The target is Fe-S metabolism associated SufE from Thioalkalivibrio.

Target sequence: MNVQELMEAFEMLPDWEDRYKLIEDLGRHLPNLPEDQLTEDNRIKDCNTRAWLIAHLNDENPPKLVFEADAETATVRGLMALMLLPFRGKTPEEVLATDPDDLFGPMGLESALSPTRRAGMEALLFRVRELAVEHAATA

Starting nanobody, numbered sequentially along its chain: QLQLVESGGGLVQAGGSLRLSCTASGSGFNFGWFRQGPGKEREFVASITSKGGRTYYVDSVKGRFTISRDNAKNTLYLQMNSLKSEDTAVYYCAALRIVGGEFRVHWGKGTRVTVSS

The predicted pose of the binder on its target:
């Protein structure tokens, strides 16, 4: 799944009710993080739903950040997967230069989220940037 | 395996009409029409959802094109009226069903529409 496939699907699914069915189905079928990765250190702070995010550099040249996420509900798992799409295949520096609102702003994602989900997604983006800074320092 | 079979393309004079159809091997799909004009990227034209039959159109075709579906025949239609030269393109049928943690838009091979002045 990639950004282009998402954009094409959402053009065909004009209502957020239908888009949320896609998001929930995605979340139900995402792989779980191993239990030893579900730690307090990996938790996303200020997220109402329990959620975890980890990152590592792969062995490409230059190395790319690989994010893996989990959460207690299918909807939040799906939303996290969606929000992480703009960051796929990017170096830490490219992640820091990426604004996901360039993709999701025109789709109206912010107005389709409850205040609680909006706060959780903001917390996710903050954690993404923290991890990108950490990995840029070690590169 | 999903099969999408398009028909109805051809040469038509500006101001004329054409009706495209697309038959799918299966049910439960959201459908759309996309087009790719000479030297352009593929663009969205119209869609119709599986539930409720809600329709959407790109602004440039509103009032001229009508998307519809016949669920009994698993067939999608695009009625194109008041055709203009800028409507010249290969028209692609598209189908989407959300199952199994996957979503993928499936594409037909396309049918060519040429609008002459």
């Amino acid at each position: 799944m990639n950004v282009q496939e998402l954009m094409e699907a959402f053009e065909m699914l004009p209502d957020w009710e239908d888009r949320y069915k896609l998001i929930e189905d995605l979340g139900r079928h995402l792989p779980n993080l191993p239990e030893d990765q579900l730690t307090e250190d990996n938790r996303i702070k200020d997220c109402n739903t329990r959620a975890w995010l980890i990152a590592h550099l792969n062995d490409e040249n230059p190395p790319k950040l690989v994010f893996e996420a989990d959460a207690e509900t299918a909807t939040v798992r799906g939303l996290m997967a969606l929000m992480l799409l703009p960051f796929r295949g990017k170096t830490p520096e490219e992640v820091l230069a990426t604004d996901p609102d360039d993709l999701f702003g025109p789709m109206g994602l912010e107005s389709a989220l409850s205040p609680t989900r909006r706060a959780g997604m903001e917390a996710l983006l903050f954690r993404v940037r923290e991890l990108a800074v950490e990995h840029a320092a070690t590169a | 395996q999903l099969q999408l079979v398009e028909s109805g393309g051809g040469l038509v004079q500006a101001g004329g009409s054409l009706r495209l159809s697309c038959t799918a091997s299966g049910s439960g799909f959201n459908f759309g029409w996309f087009r790719q004009g000479p030297g352009k990227e593929r663009e969205f034209v119209a869609s119709i959802t599986s539930k409720g039959g809600r329709t959407y159109y790109v602004d440039s075709v509103k009032g001229r094109f009508t998307i519809s579906r016949d669920n009994a025949k698993n067939t999608l239609y695009l009625q194109m009226n008041s055709l203009k030269s800028e409507d010249t393109a290969v028209y692609y049928c598209a189908a989407l069903r959300i199952v199994g943690g996957e979503f993928r838009v499936h594409w037909g091979k396309g049918t060519r529409v040429t609008v002459s002045s």

All structures and binding effects described here are computed, and none is measured in the laboratory.

## Step 1: N30->A and F103->W

In the starting binder, N30 rests against target L13, and F103 in the third binding loop contacts target M1, L6 and L22. With N30->A and F103->W, the variant is predicted to outperform the start, and it becomes the current lead.

A30 only grazes the target, while W103 keeps the old partners and adds target F10, I23, L26 and L82. Binder F29 also settles against target L13, K21 and L22. More hydrophobic burial may explain the gain, but neither mutation is isolated.

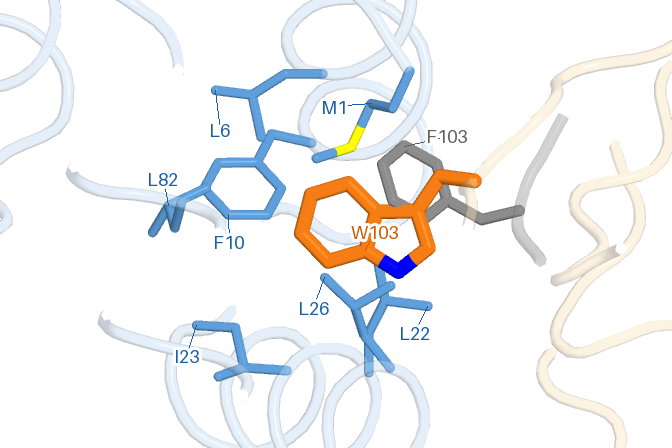
F103->W with target M1, L6, F10, L22, I23, L26 and L82, showing the old side chain in gray, the new one in orange and target residues in blue. Dashes in these pictures mark polar contacts in a single prediction; the text counts only contacts that most of the models share.

## Step 2: F31->W and A94->I

Binder F31 lies at the edge of target M12, and binder A94 sits against it. Judged against the current lead, F31->W with A94->I confers improved predicted binding, and both are carried forward.

W31 remains marginal, I94 contacts M12, and binder V105 gains packing and a backbone hydrogen bond with target E5. A subtle shift in fit is plausible, though neither mutation can be singled out.

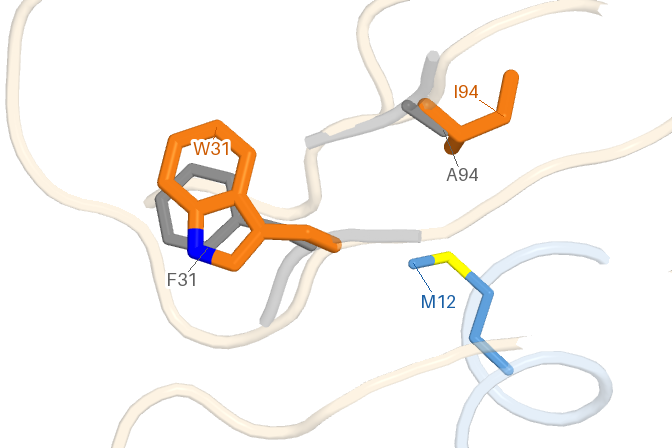
A94->I and F31->W beside target M12.

## Step 3: W31->I and S47->L

Binder W31 hardly reaches target M12, whereas binder S47 lies against it and hydrogen-bonds to its backbone. On this prediction, W31->I with S47->L would make binding much weaker.

The variant yields no reliable bound structure. Leucine cannot form the serine's hydrogen bond and may crowd M12, although the change at 31 could also contribute.

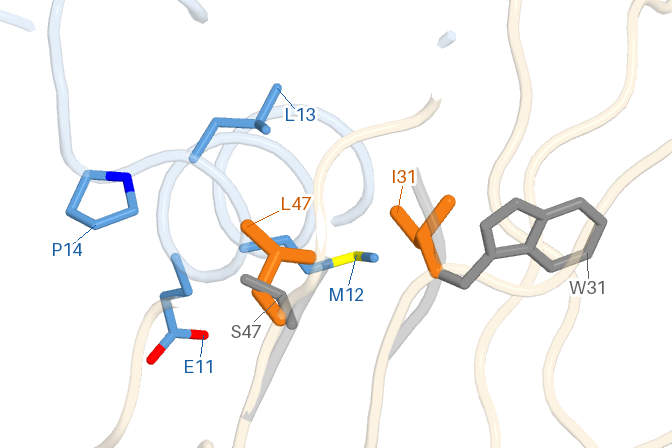
S47->L and W31->I laid onto the earlier design's pose, with target E11, M12, L13 and P14.

## Step 4: A30->F and Y56->S

Binder A30 skims target M12 and L13, while binder Y56 covers target P14 and D15 and hydrogen-bonds to D18. The A30->F and Y56->S mutations severely compromise predicted affinity.

The binder cannot be placed with confidence. Serine is probably too short to replace the tyrosine's ring and distant hydroxyl, and phenylalanine may not fit at 30.

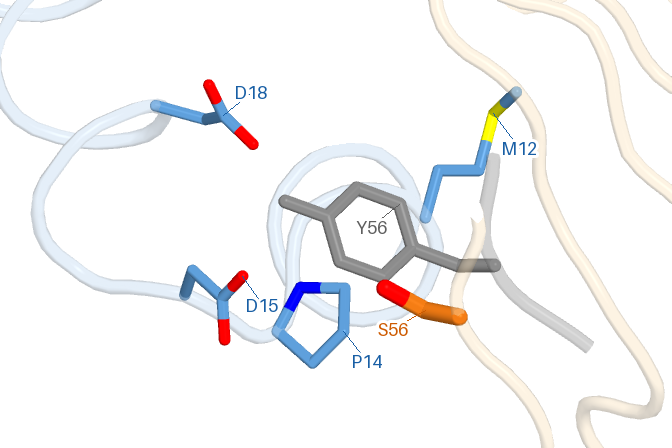
Y56->S with target M12, P14, D15 and D18.

## Step 5: F29->Y and S47->W

Binder F29 lies across target L13, K21 and L22, and binder S47 holds the backbone of target M12. Relative to the current lead, the variant with F29->Y and S47->W greatly reduces modelled binding.

Again no dependable pose emerges. Both bulky replacements of S47 share this result, which suggests a tight space, but each comes with a second mutation.

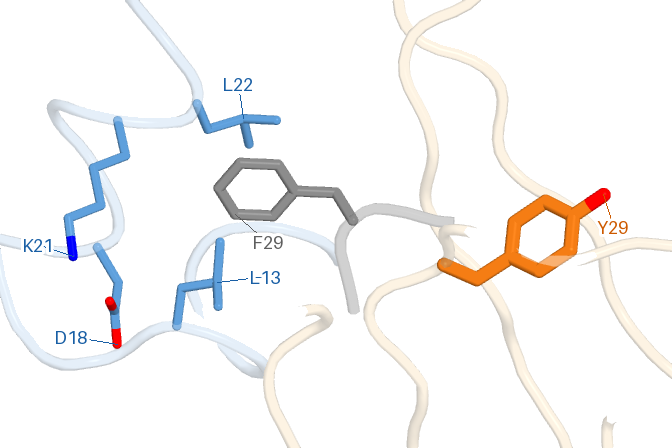
F29->Y laid onto the earlier design's pose, with target L13, D18, K21 and L22.

## Step 6: W31->F

W31->F restores the starting residue at a binder position that only brushes target M12. With this mutation, the variant is expected to roughly match the current lead, which keeps W31.

F31 is equally peripheral, so the choice between these aromatic rings seems to matter little to the interface.

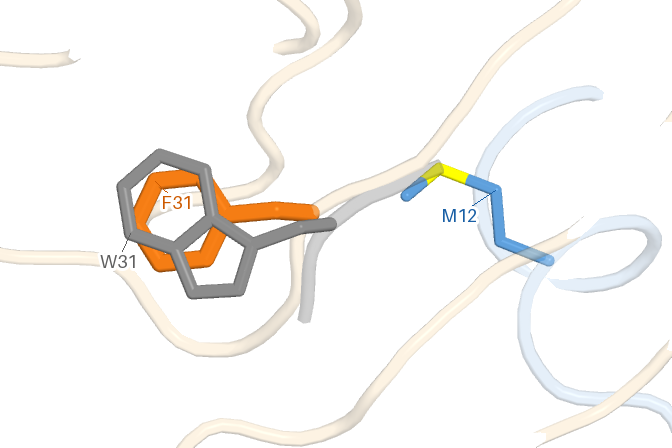
W31->F beside target M12.

## Step 7: G32->Y

Binder G32 makes minimal contact with target M12. Judged against the current lead, G32->Y confers sharply diminished binding in the prediction.

No convincing complex forms in the model. Because glycine has no side chain, it probably leaves room that M12 or the binder's own neighboring residues need. A position with little contact is not necessarily free to grow.

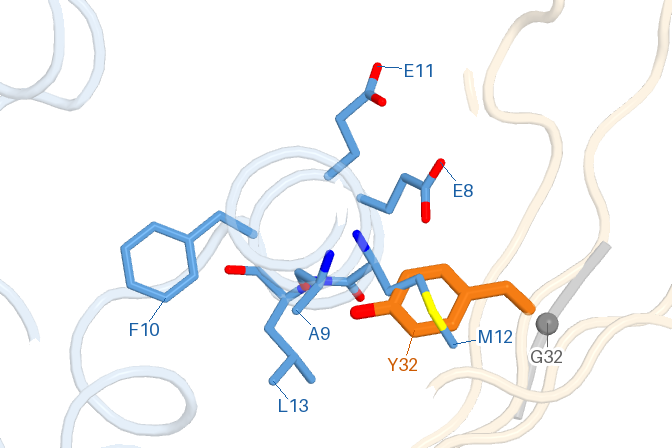
G32->Y laid onto the earlier design's pose, with target E8, A9, F10, E11, M12 and L13.

## Step 8: W103->I

Binder W103 spans target M1, L6, F10, L22, I23, L26 and L82. On this prediction, W103->I would make binding stronger, and I103 enters the current lead.

Isoleucine retains only M1, L22 and L26, so the extent of contact does not explain the gain. A compact aliphatic group may fit between these helices with less strain than a rigid indole.

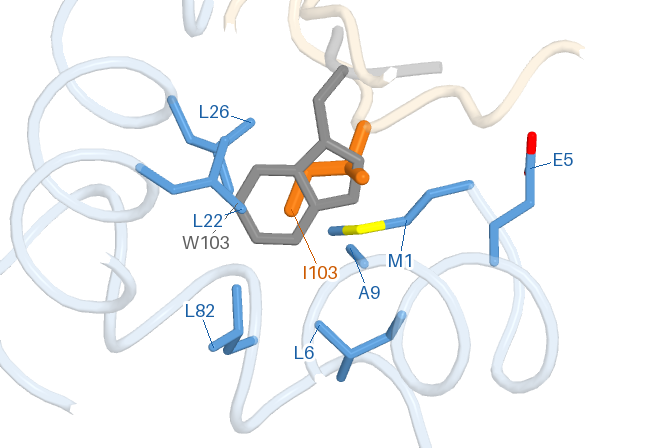
W103->I with target M1, E5, L6, A9, L22, L26 and L82.

## Step 9: L96->V and G101->I

Binder L96 contacts target A9, M12, L13 and L22, while binder G101 passes lightly by target L26, H29 and L30. Together, L96->V and G101->I compromise predicted affinity.

V96 no longer reaches L13, I101 meets L30, and binder F44 loses target E11. The shorter valine may leave a gap in the hydrophobic center, and replacing glycine may restrict the loop's backbone.

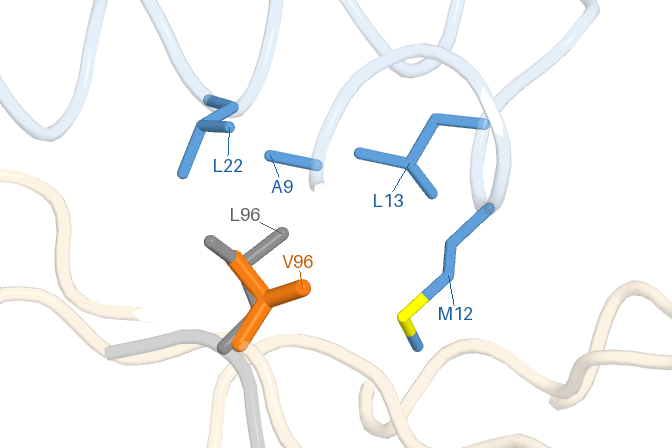
L96->V with target A9, M12, L13 and L22.

## Step 10: V105->L

Binder V105 rests on target E5, E8 and A9, with a backbone hydrogen bond to E5. The V105->L variant does essentially nothing to predicted binding, and V105 stays.

L105 keeps that bond, which needs no particular side chain, and still contacts E8 and A9. Nearby, binder F34 trades target E11 for E8, binder Y56 loses packing with target D18, and binder W107 loses its hydrogen bond to E8. These shifts appear to have little net cost.

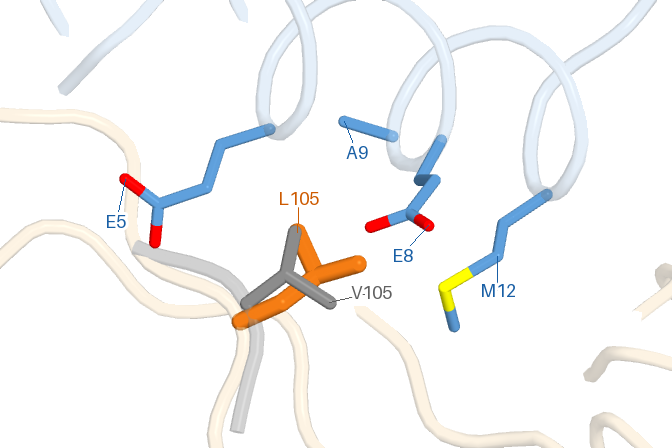
V105->L with target E5, E8, A9 and M12.

## Step 11: T49->V and I94->A

Binder T49 is barely within reach of target L13 and D18, and binder I94 contacts target M12. With T49->V and I94->A, the variant is predicted to bind about as well as the current lead, and neither is adopted.

V49 stays peripheral and A94 still meets M12, which may explain the tolerance. Binder V105 loses packing with target E5 and binder W107 its hydrogen bond to target E8, without evident penalty.

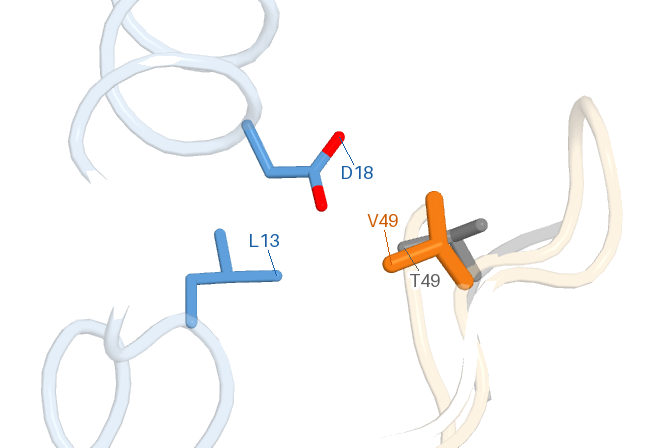
T49->V with target L13 and D18.

## Step 12: R54->K

Binder R54 forms salt bridges with target E17 and D18, close to the like charge of target K21. Judged against the current lead, R54->K confers no clear change in computed binding, so R54 remains.

K54 pairs with target D15, E17 and D18. This acidic patch seems to accept either long, positively charged side chain.

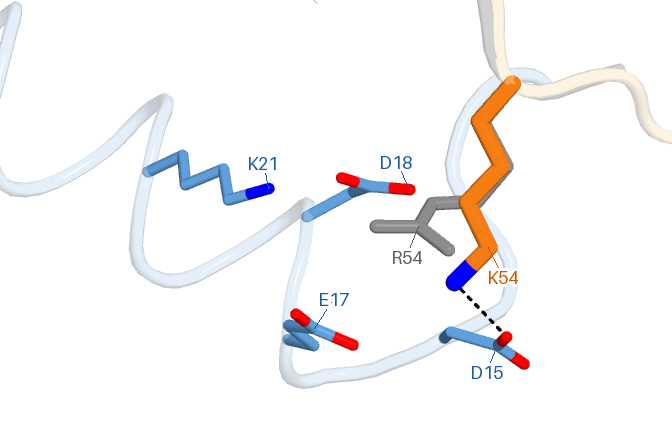
R54->K with target D15, E17, D18 and K21.

## Step 13: I103->Y and V105->Y

Binder I103 contacts target M1, L22 and L26, and binder V105 lies along target E5, E8 and A9. On this prediction, I103->Y with V105->Y would make binding far weaker.

Y103 leaves M1 and hydrogen-bonds to target D25, while Y105 loses the backbone bond to E5. Binder L96 also separates from target A9 and M12. The two rings probably shift the binder off its central packing, which the new polar contact does not offset.

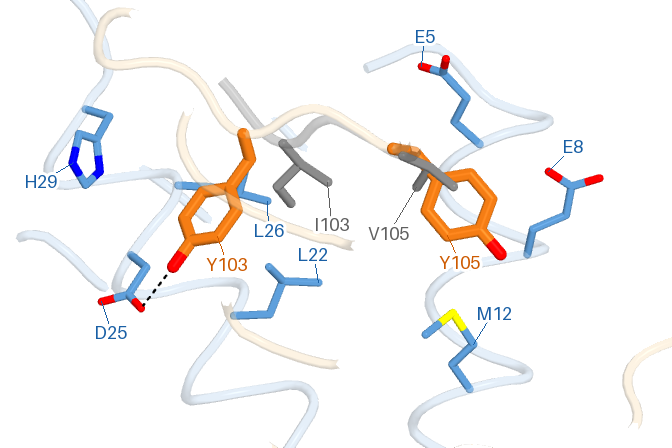
I103->Y and V105->Y with target E5, E8, M12, L22, D25, L26 and H29, the old binder laid onto the new pose.

## Step 14: I94->K and L96->M

Binder I94 and L96 both contact target M12, and L96 also meets target A9, L13 and L22. The I94->K and L96->M mutations heavily compromise modelled affinity.

M96 keeps the same partners, and K94 gains a salt bridge with target E11 and a hydrogen bond to the backbone of target E8. However, binder F44 loses E11 and M12, and binder V105 loses its bond to target E5. Placing a charge beside M12 may disrupt the surrounding packing, though an effect of M96 cannot be excluded.

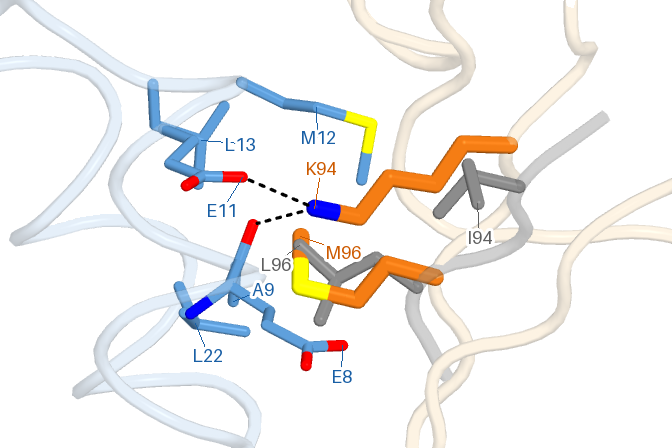
L96->M and I94->K with target E8, A9, E11, M12, L13 and L22.

## Step 15: L96->W

Binder L96 occupies the patch formed by target A9, M12, L13 and L22. Relative to the current lead, L96->W greatly reduces predicted binding.

W96 touches the same residues, but binder F29 loses target L13, K21 and L22. The indole likely displaces F29, and an added salt bridge from binder R54 to target D15 does not compensate.

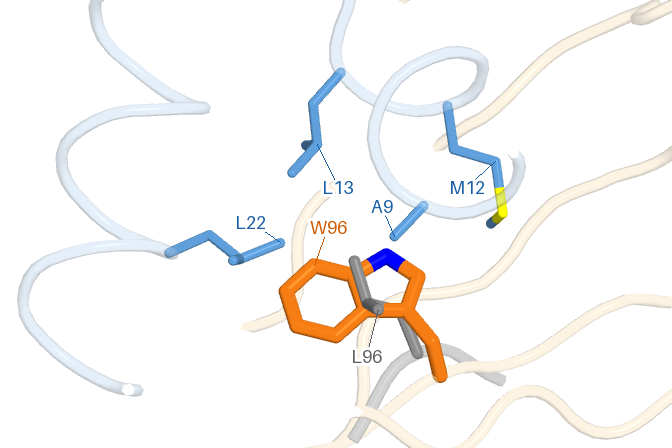
L96->W with target A9, M12, L13 and L22.

## Step 16: I94->A

Binder I94 sits against target M12. With I94->A alone, the variant is expected to be about level with the current lead, which keeps I94.

A94 preserves the M12 contact, with the same peripheral losses as in step 11. Each mutation from step 2 can thus be reversed singly with little effect, leaving the source of that gain unresolved.

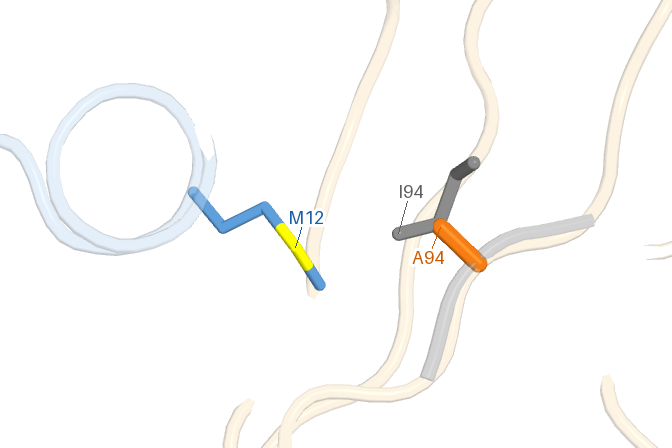
I94->A beside target M12.

## Final design and target preferences

The best design comes from step 8 and carries N30->A, F31->W, A94->I and F103->I. It is predicted to bind far better than the start, with a confidently modelled interface.

Final sequence: QLQLVESGGGLVQAGGSLRLSCTASGSGFAWGWFRQGPGKEREFVASITSKGGRTYYVDSVKGRFTISRDNAKNTLYLQMNSLKSEDTAVYYCIALRIVGGEIRVHWGKGTRVTVSS

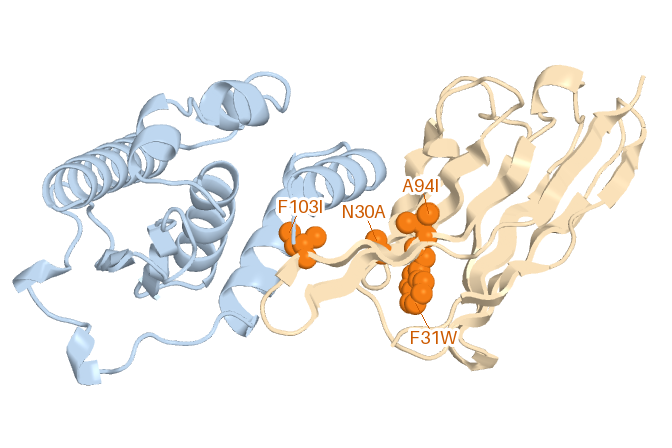
The final complex, with the target in pale blue, the binder in pale orange and side chains that differ from the start as orange spheres.

The predictions favor a closely fitted hydrophobic surface over target M12, L13, L22 and L26. Binder F34, F44, I94 and L96 surround M12, while F29, I98 and I103 extend the packing across L22. Leucine is the best supported residue at 96, isoleucine is preferred to tryptophan at 103, and either alanine or isoleucine serves at 94.

Around this center, the favored designs have arginine or lysine at binder 54 facing target E17 and D18, tyrosine at 56 over target P14, and valine or leucine at 105 with a backbone bond to target E5. Binder E102 and R104 add salt bridges to target R88 and E5, respectively, though neither is varied here.

The predictions also favor keeping binder G32 and probably S47 small, and avoiding tryptophan at 96. Paired mutations further suggest avoiding a charge at 94, a short side chain at 56, and tyrosines at 103 and 105 together. Extra bulk or new polar bonds bring no predicted benefit when they come at the expense of the packing around target M12 and L13.